# Designing a minibinder against a pentapeptide repeat protein

The target is a pentapeptide repeat-containing protein from Pseudomonadota.

Target sequence: MPRRRPALADLANADLSGADLTGAKLARADLRHANLTGAKLTSADLDGARMSTAFMGGTRLEGASLRGTDLSFVRAAKARFDRSDMTAATLEKALLKGASFQDARFINTDLMEAKFYEADLERAVMDGVQLRFAVFQDAWMKDCRGCPTHWQNGDTVWQTEERERQRNQ

Starting binder: SEIEKLLESKSAKEVAKILLEKIEKSSNKSKVGQEIMNSLFLLNAAADKAGDSEKSKKLLEIISIMIDAAAKAGDSSFAYSPN

Computed backbone of the complex, before any changes:
């Protein structure tokens, strides 16, 4: 008997600020443009969710599953992603100033142009990430496996290579 | 809105240039920049809700240019949502 897909949650543009969504089953949900400011999504299943352009200031995502999640253009200052799994997620152009990623997993994650100003990446794992034009100014990377530690001075990933090229000329 | 008027006659690059100049000339660049970015995000959400995919894509392009400019300057504090 073939299994039919259930209807996907449509929460685009929803105001979920401060909501308690602990453990919520939101796989493949549409959360584009949603206001998740201060929401609690601890241990939520957000695999494959569409969260592009969501407001996520101070959002609690500790232990959340974010596999294949679209987090492009999110405004996630001071959000907490500790212990989250972002395997195959995209954080392209995400604004992550002061966000926490302690023990988070970035496996095959697209970090292109992401802004990690002052982010806490302690004990995170980065493997197979795309880092072109990402910014890690003042990021904390103690015990981070695979973090781009030489980029903490505010340069984008390309600027060091360009300076080296110019210096050798 | 002022941004919507600009969108009617100008390209994404032209709009972004105008908005960046406004930020640069302001006495409080961080505050003015945050207000502009908030407006762009809300306009993008409204365009997407209305099904206006061309306007939504144009607004995302403007947002992208603004984010890149902030990164080039070494601080994108104006890009973050207040409180």
């Amino acid at each position: 008997m073939p299994r039919r897909r259930p209807a996907l949650a449509d929460l685009a543009n929803a105001d979920l600020s401060g909501a308690d969504l602990t453990g919520a089953k939101l796989a493949r949900a549409d959360l584009r443009h949603a206001n998740l400011t201060g929401a609690k999504l601890t241990s939520a299943d957000l695999d494959g969710a569409r969260m592009s352009t969501a407001f996520m200031g101070g959002t609690r995502l500790e232990g959340a599953s974010l596999r294949g999640t679209d987090l492009s253009f999110v405004r996630a200052a001071k959000a907490r992603f500790d212990r989250s799994d972002m395997t195959a997620a995209t954080l392209e152009k995400a604004l992550l100033k002061g966000a926490s990623f302690q023990d988070a997993r970035f496996i095959n994650t697209d970090l292109m142009e992401a802004k990690f100003y002052e982010a806490d990446l302690e004990r995170a794992v980065m493997d197979g990430v795309q880092l072109r034009f990402a910014v890690f100014q003042d990021a904390w990377m103690k015990d981070c496996r695979g973090c781009p530690t030489h980029w903490q001075n505010g340069d984008t990933v390309w600027q060091t290579e360009e300076r080296e090229r110019q210096r050798n000329q | 809105s002022e941004i919507e008027k600009l969108l009617e006659s100008k390209s994404a690059k032209e709009v972004a240039k105008i908005l960046l100049e406004k930020i640069e000339k302001s006495s409080n660049k961080s505050k003015v920049g945050q207000e502009i970015m908030n407006s762009l995000f809300l306009l993008n959400a409204a365009a997407d809700k209305a099904g206006d995919s061309e306007k939504s894509k144009k607004l995302l392009e403007i947002i992208s240019i603004m984010i890149d400019a902030a990164a080039k300057a070494g601080d994108s504090s104006f890009a973050y949502s207040p409180n």

Every structure and binding outcome here is a computed prediction, not a measurement.

## Step 1

Consider swapping the binder's phenylalanine 41 to leucine, leucine 60 to tyrosine and serine 81 to alanine. Does predicted binding rise, fall or hold?

It falls sharply, and the start remains the working design. Originally, Phe41 rests against the target's Thr53, Phe55 and Arg75, and Leu60 against its Phe73. The variant has no reliable placement, perhaps because these fits are disturbed.

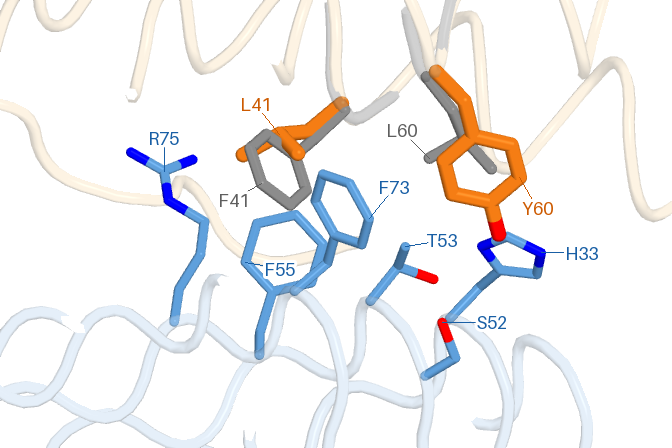
Leucine 60 to tyrosine and phenylalanine 41 to leucine, overlaid on the earlier pose, with old side chains gray, new ones orange, and target residues including Phe55 and Phe73 blue. The close-ups each come from a single predicted structure, whose polar contacts are dashed; the text goes by what most predictions agree on, which may be fewer bonds.

## Step 2

True or false: swapping asparagine 44 to aspartate, isoleucine 63 to valine and serine 64 to glutamate boosts predicted affinity.

False; it drops steeply, leaving the new contacts uncertain. Ile63 and Ser64 both touch the target's Phe73, and Ser64 hydrogen-bonds to its Lys93. Valine may be too short there, or glutamate too bulky.

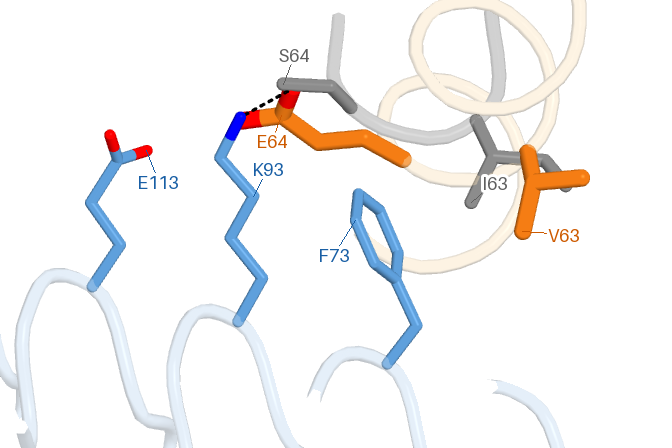
Serine 64 to glutamate and isoleucine 63 to valine, near target Phe73 and Lys93.

## Step 3

Does swapping alanine 45 to glycine, serine 76 to threonine and tyrosine 80 to aspartate strengthen modelled binding?

Yes, and all three enter the working design. Asp80 trades tyrosine's packing against the target's Ala77 and Leu95 for a salt bridge to its Lys97, which also gains a hydrogen bond with Thr76. Gly45 loosens contact with the target's His33. Pairing the lysine plausibly helps, though no swap is tested alone.

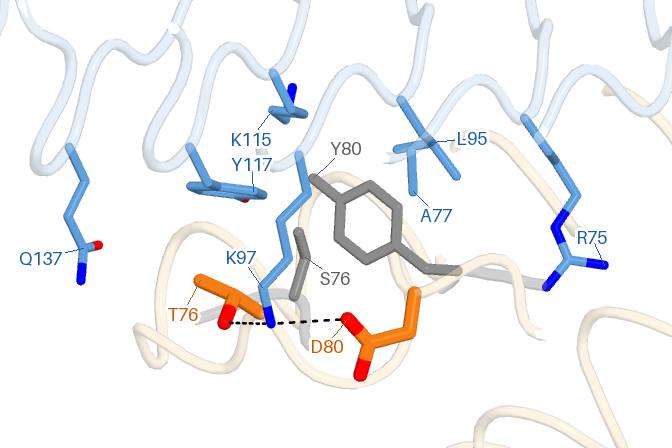
Tyrosine 80 to aspartate and serine 76 to threonine, near target Lys97 and Tyr117.

## Step 4

Might swapping phenylalanine 41 to leucine, isoleucine 67 to leucine and serine 81 to arginine make binding poorer?

Yes, much poorer binding is expected, with no dependable pose. Leucine may cover the target's Phe55 and Arg75 less well than a ring, and Arg81 could repel nearby positive charges.

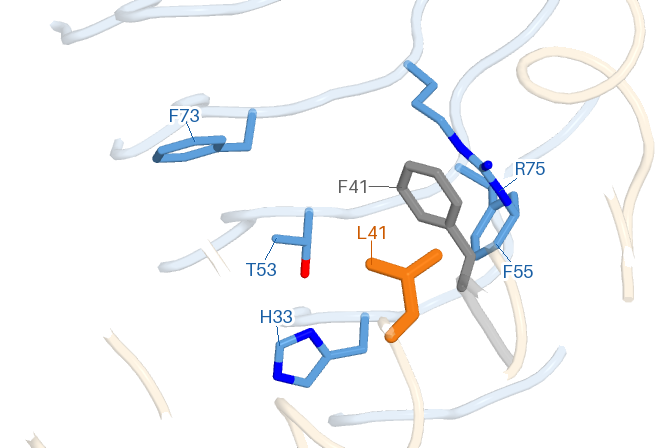
Phenylalanine 41 to leucine, near target Thr53, Phe55 and Arg75.

## Step 5

Consider leucine 42 to phenylalanine, glycine 45 to lysine and phenylalanine 78 to leucine. Do they raise, lower or preserve predicted binding?

They lower it greatly, and the binder's placement becomes uncertain. Larger residues at 42 and 45 may crowd the target's Phe55 and His33, while its Leu95 and Tyr117 lose the neighbouring Phe78 ring.

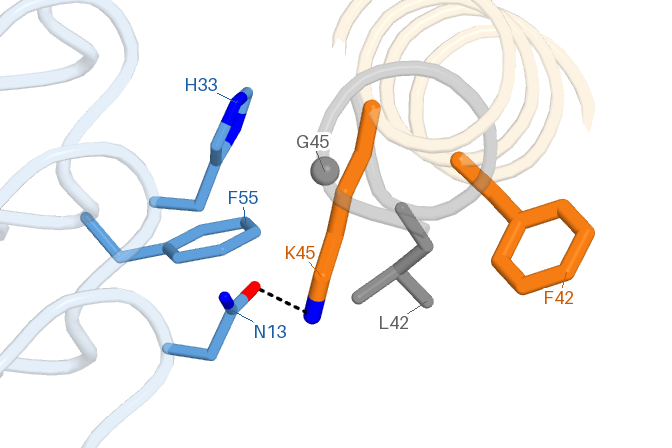
Glycine 45 to lysine and leucine 42 to phenylalanine, near target His33 and Phe55.

## Step 6

True or false: swapping alanine 46 to glutamate and leucine 60 to valine increases computed affinity.

False; it plunges, and no trustworthy complex emerges. Ala46 only grazes the target's Asn13, whereas Leu60 lies against its Phe73, which the shorter valine may struggle to reach.

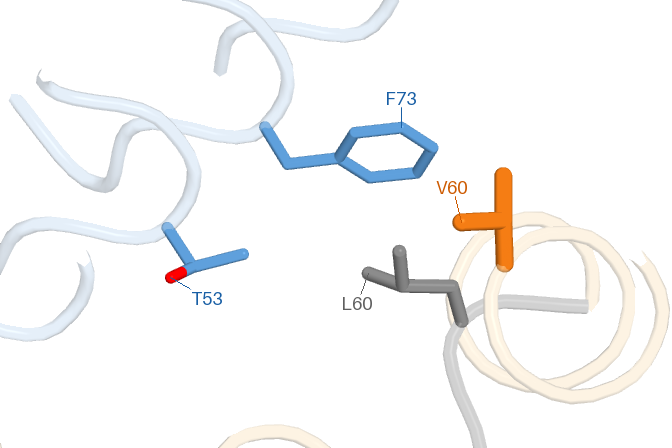
Leucine 60 to valine, near target Thr53 and Phe73.

## Step 7

Does swapping leucine 42 to phenylalanine, leucine 60 to arginine and alanine 79 to glutamate strengthen binding?

No, predicted binding gets far weaker, with the pose unresolved. Leu60 packs against the target's Phe73, and Ala79 against its Leu95, Lys97 and Tyr117. Burying charges at these sites may be costly.

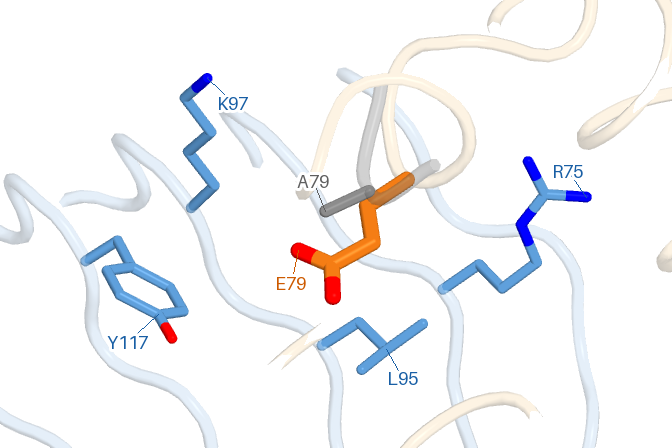
Alanine 79 to glutamate, near target Leu95, Lys97 and Tyr117.

## Step 8

Might a variant with leucine 60 to tyrosine, isoleucine 67 to leucine and serine 81 to glutamate bind more poorly?

Yes, a large loss is predicted, without a credible pose. Reshaping 60 and 67 may spoil packing against the target's Phe73 and Leu95, and replacing Ser81 removes the hydroxyl bonded to the backbone of its Ala77.

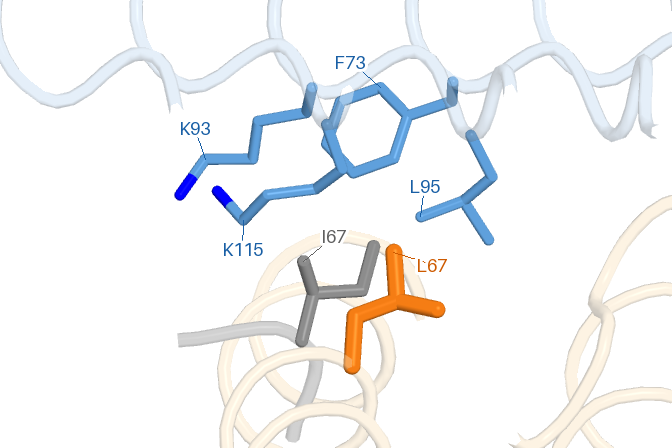
Isoleucine 67 to leucine, overlaid on the earlier pose near target Leu95 and Lys115.

## Step 9

Consider asparagine 38 to arginine and threonine 76 to isoleucine. Does modelled binding rise, fall or hold?

It falls heavily, and the new geometry is unclear. Asn38 hydrogen-bonds to the target's Arg75, which another arginine could repel. Isoleucine also lacks the hydroxyl that Thr76 offers the target's Lys97.

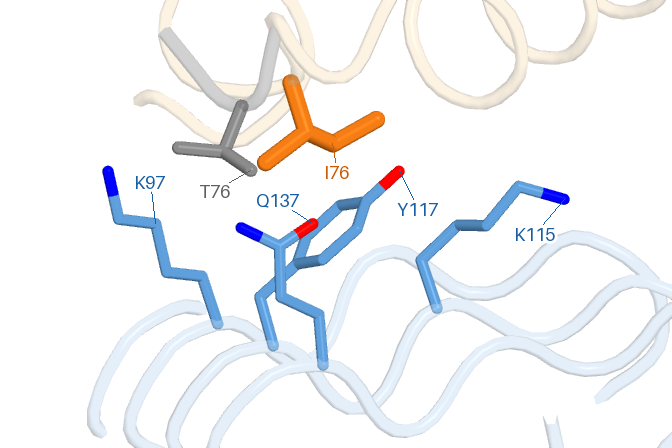
Threonine 76 to isoleucine, overlaid on the earlier pose near target Lys97 and Tyr117.

## Step 10

True or false: swapping asparagine 38 to aspartate, asparagine 44 to leucine and threonine 76 to tyrosine boosts predicted affinity.

False; it goes down. Asp38 gains a salt bridge to the target's Arg75, and Tyr76 a hydrogen bond to its Glu118. However, hydrogen bonds to the target's His33, Ala77 and Lys97 disappear and binder Ala79 loses some packing, which may outweigh those gains.

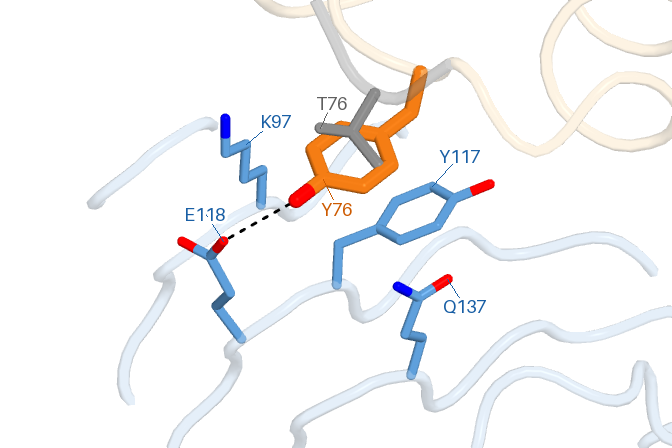
Threonine 76 to tyrosine, near target Lys97, Tyr117 and Glu118.

## Step 11

Does swapping glutamine 34 to asparagine and phenylalanine 41 to tyrosine strengthen computed binding?

Yes, greatly, and both join the working design. Tyr41 keeps the ring's packing and adds a hydrogen bond to the backbone of the target's Phe73. Asn34 hydrogen-bonds to the target's Arg75, whereas glutamine has no lasting contact. Either or both could account for the gain.

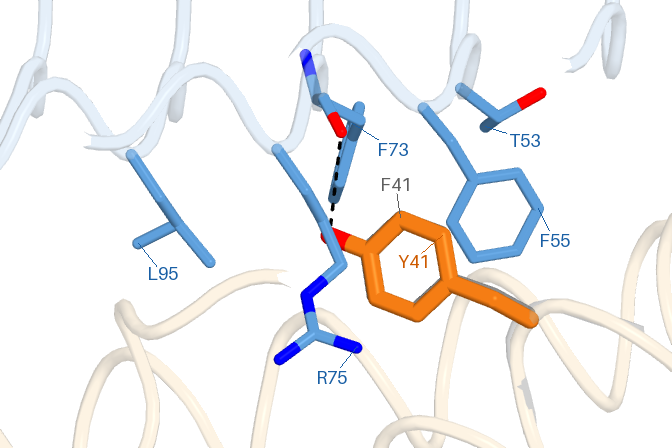
Phenylalanine 41 to tyrosine, near target Phe55, Phe73 and Arg75.

## Step 12

Might swapping asparagine 44 to tyrosine, aspartate 68 to leucine and alanine 79 to asparagine weaken binding?

Yes, far weaker binding is expected, with no convincing placement. Leucine cannot keep Asp68's salt bridge to the target's Lys93, and polar Asn79 may be a poor match for the target's Leu95.

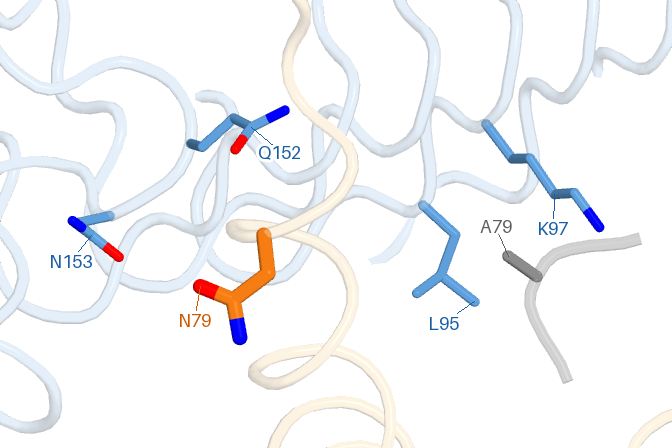
Alanine 79 to asparagine, overlaid on the earlier pose near target Leu95 and Lys97.

## Step 13

Consider lysine 72 to glutamate, alanine 79 to phenylalanine and proline 82 to alanine. Do they raise, lower or preserve predicted binding?

They raise it, and the working design takes all three. Phe79 retains contact with the target's Leu95 and Lys97 and reaches its Lys115 and Tyr117. Positions 72 and 82 make little or no contact either way, so the ring's wider coverage is the likeliest, though unproven, explanation.

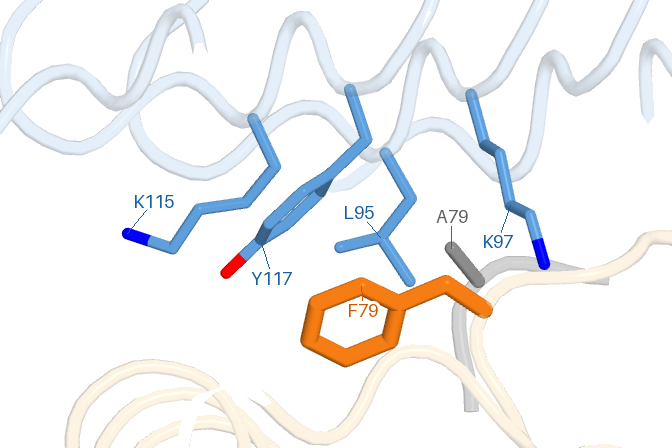
Alanine 79 to phenylalanine, near target Leu95, Lys97, Lys115 and Tyr117.

## Step 14

True or false: swapping asparagine 34 to aspartate, asparagine 38 to aspartate and glycine 45 to alanine improves modelled affinity.

False; it drops sharply. The target's Arg75 gains a salt bridge from Asp38 but loses its hydrogen bond with position 34. Ala45 restores packing against the target's His33, while binder Lys49 leaves target Asn13. These exchanges don't readily explain so large a loss.

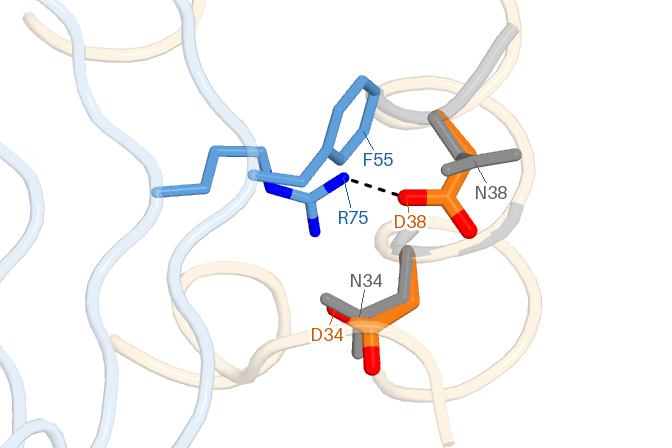
Asparagine 38 to aspartate and asparagine 34 to aspartate, near target Phe55 and Arg75.

## Step 15

Does swapping asparagine 34 to glutamate, isoleucine 67 to arginine and alanine 71 to glycine strengthen binding?

No, predicted binding is much weaker and the pose doubtful. Ile67 nestles among the target's Phe73, Lys93, Leu95 and Lys115, where arginine could face crowding and repulsion. Glycine also removes the methyl group touching that Lys115.

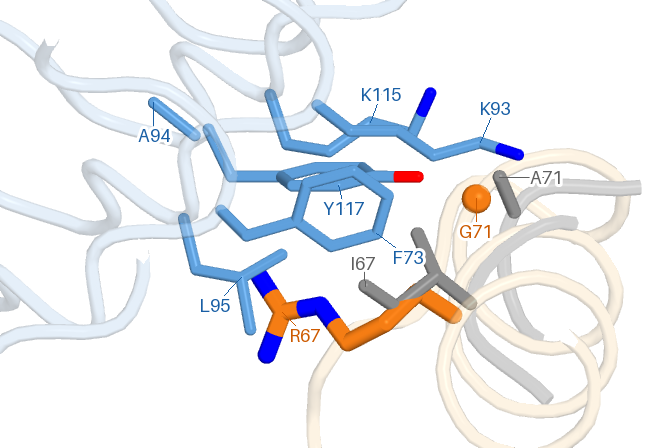
Isoleucine 67 to arginine and alanine 71 to glycine, overlaid on the earlier pose near target Lys93 and Lys115.

## Step 16

Might a variant with asparagine 38 to aspartate, tyrosine 41 to phenylalanine and alanine 71 to glutamate bind more poorly?

Yes, much poorer binding is expected. Asp38 and Glu71 form salt bridges to the target's Arg75 and Lys115, respectively, but Tyr41's hydrogen bond vanishes and binder Phe79 loses contact with that lysine. The new charge pairs apparently cannot compensate.

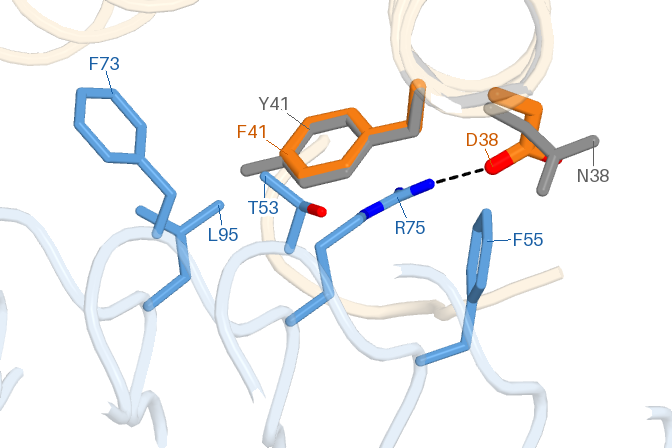
Tyrosine 41 to phenylalanine and asparagine 38 to aspartate, near target Phe73 and Arg75.

## What does this target want from a binder?

The best design carries the swaps from steps 3, 11 and 13 and is predicted to bind far better than the start.

Final binder: SEIEKLLESKSAKEVAKILLEKIEKSSNKSKVGNEIMNSLYLLNGAADKAGDSEKSKKLLEIISIMIDAAAEAGDTSFFDSAN

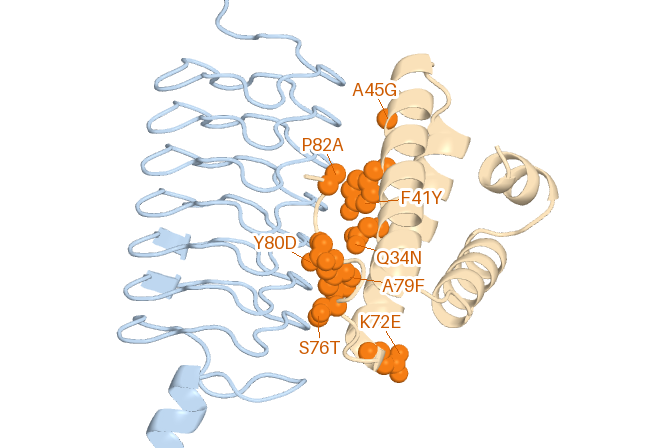
The final complex, with the target pale blue, the binder pale orange and changed side chains as orange spheres.

The predictions favor two aromatic anchors on the binder. Tyr41 covers the target's Thr53, Phe55 and Arg75 and bonds to its backbone, while Phe79 spans its Leu95, Lys97, Lys115 and Tyr117. Aliphatic Leu60, Ile63 and Ile67 gather around the target's Phe73, and Leu42 meets its Phe55.

Around this packing, they favor short polar partners: binder Asn34 for target Arg75, Asp48 for target Arg32 and His33, Ser64 and Asp68 for target Lys93, and Thr76 and Asp80 for target Lys97.

They disfavor variants that remove the ring at binder position 41, reshape or charge 60 and 67, or put aspartate at 38 despite its salt bridge. Because the swaps always come in groups, each of these preferences remains an inference.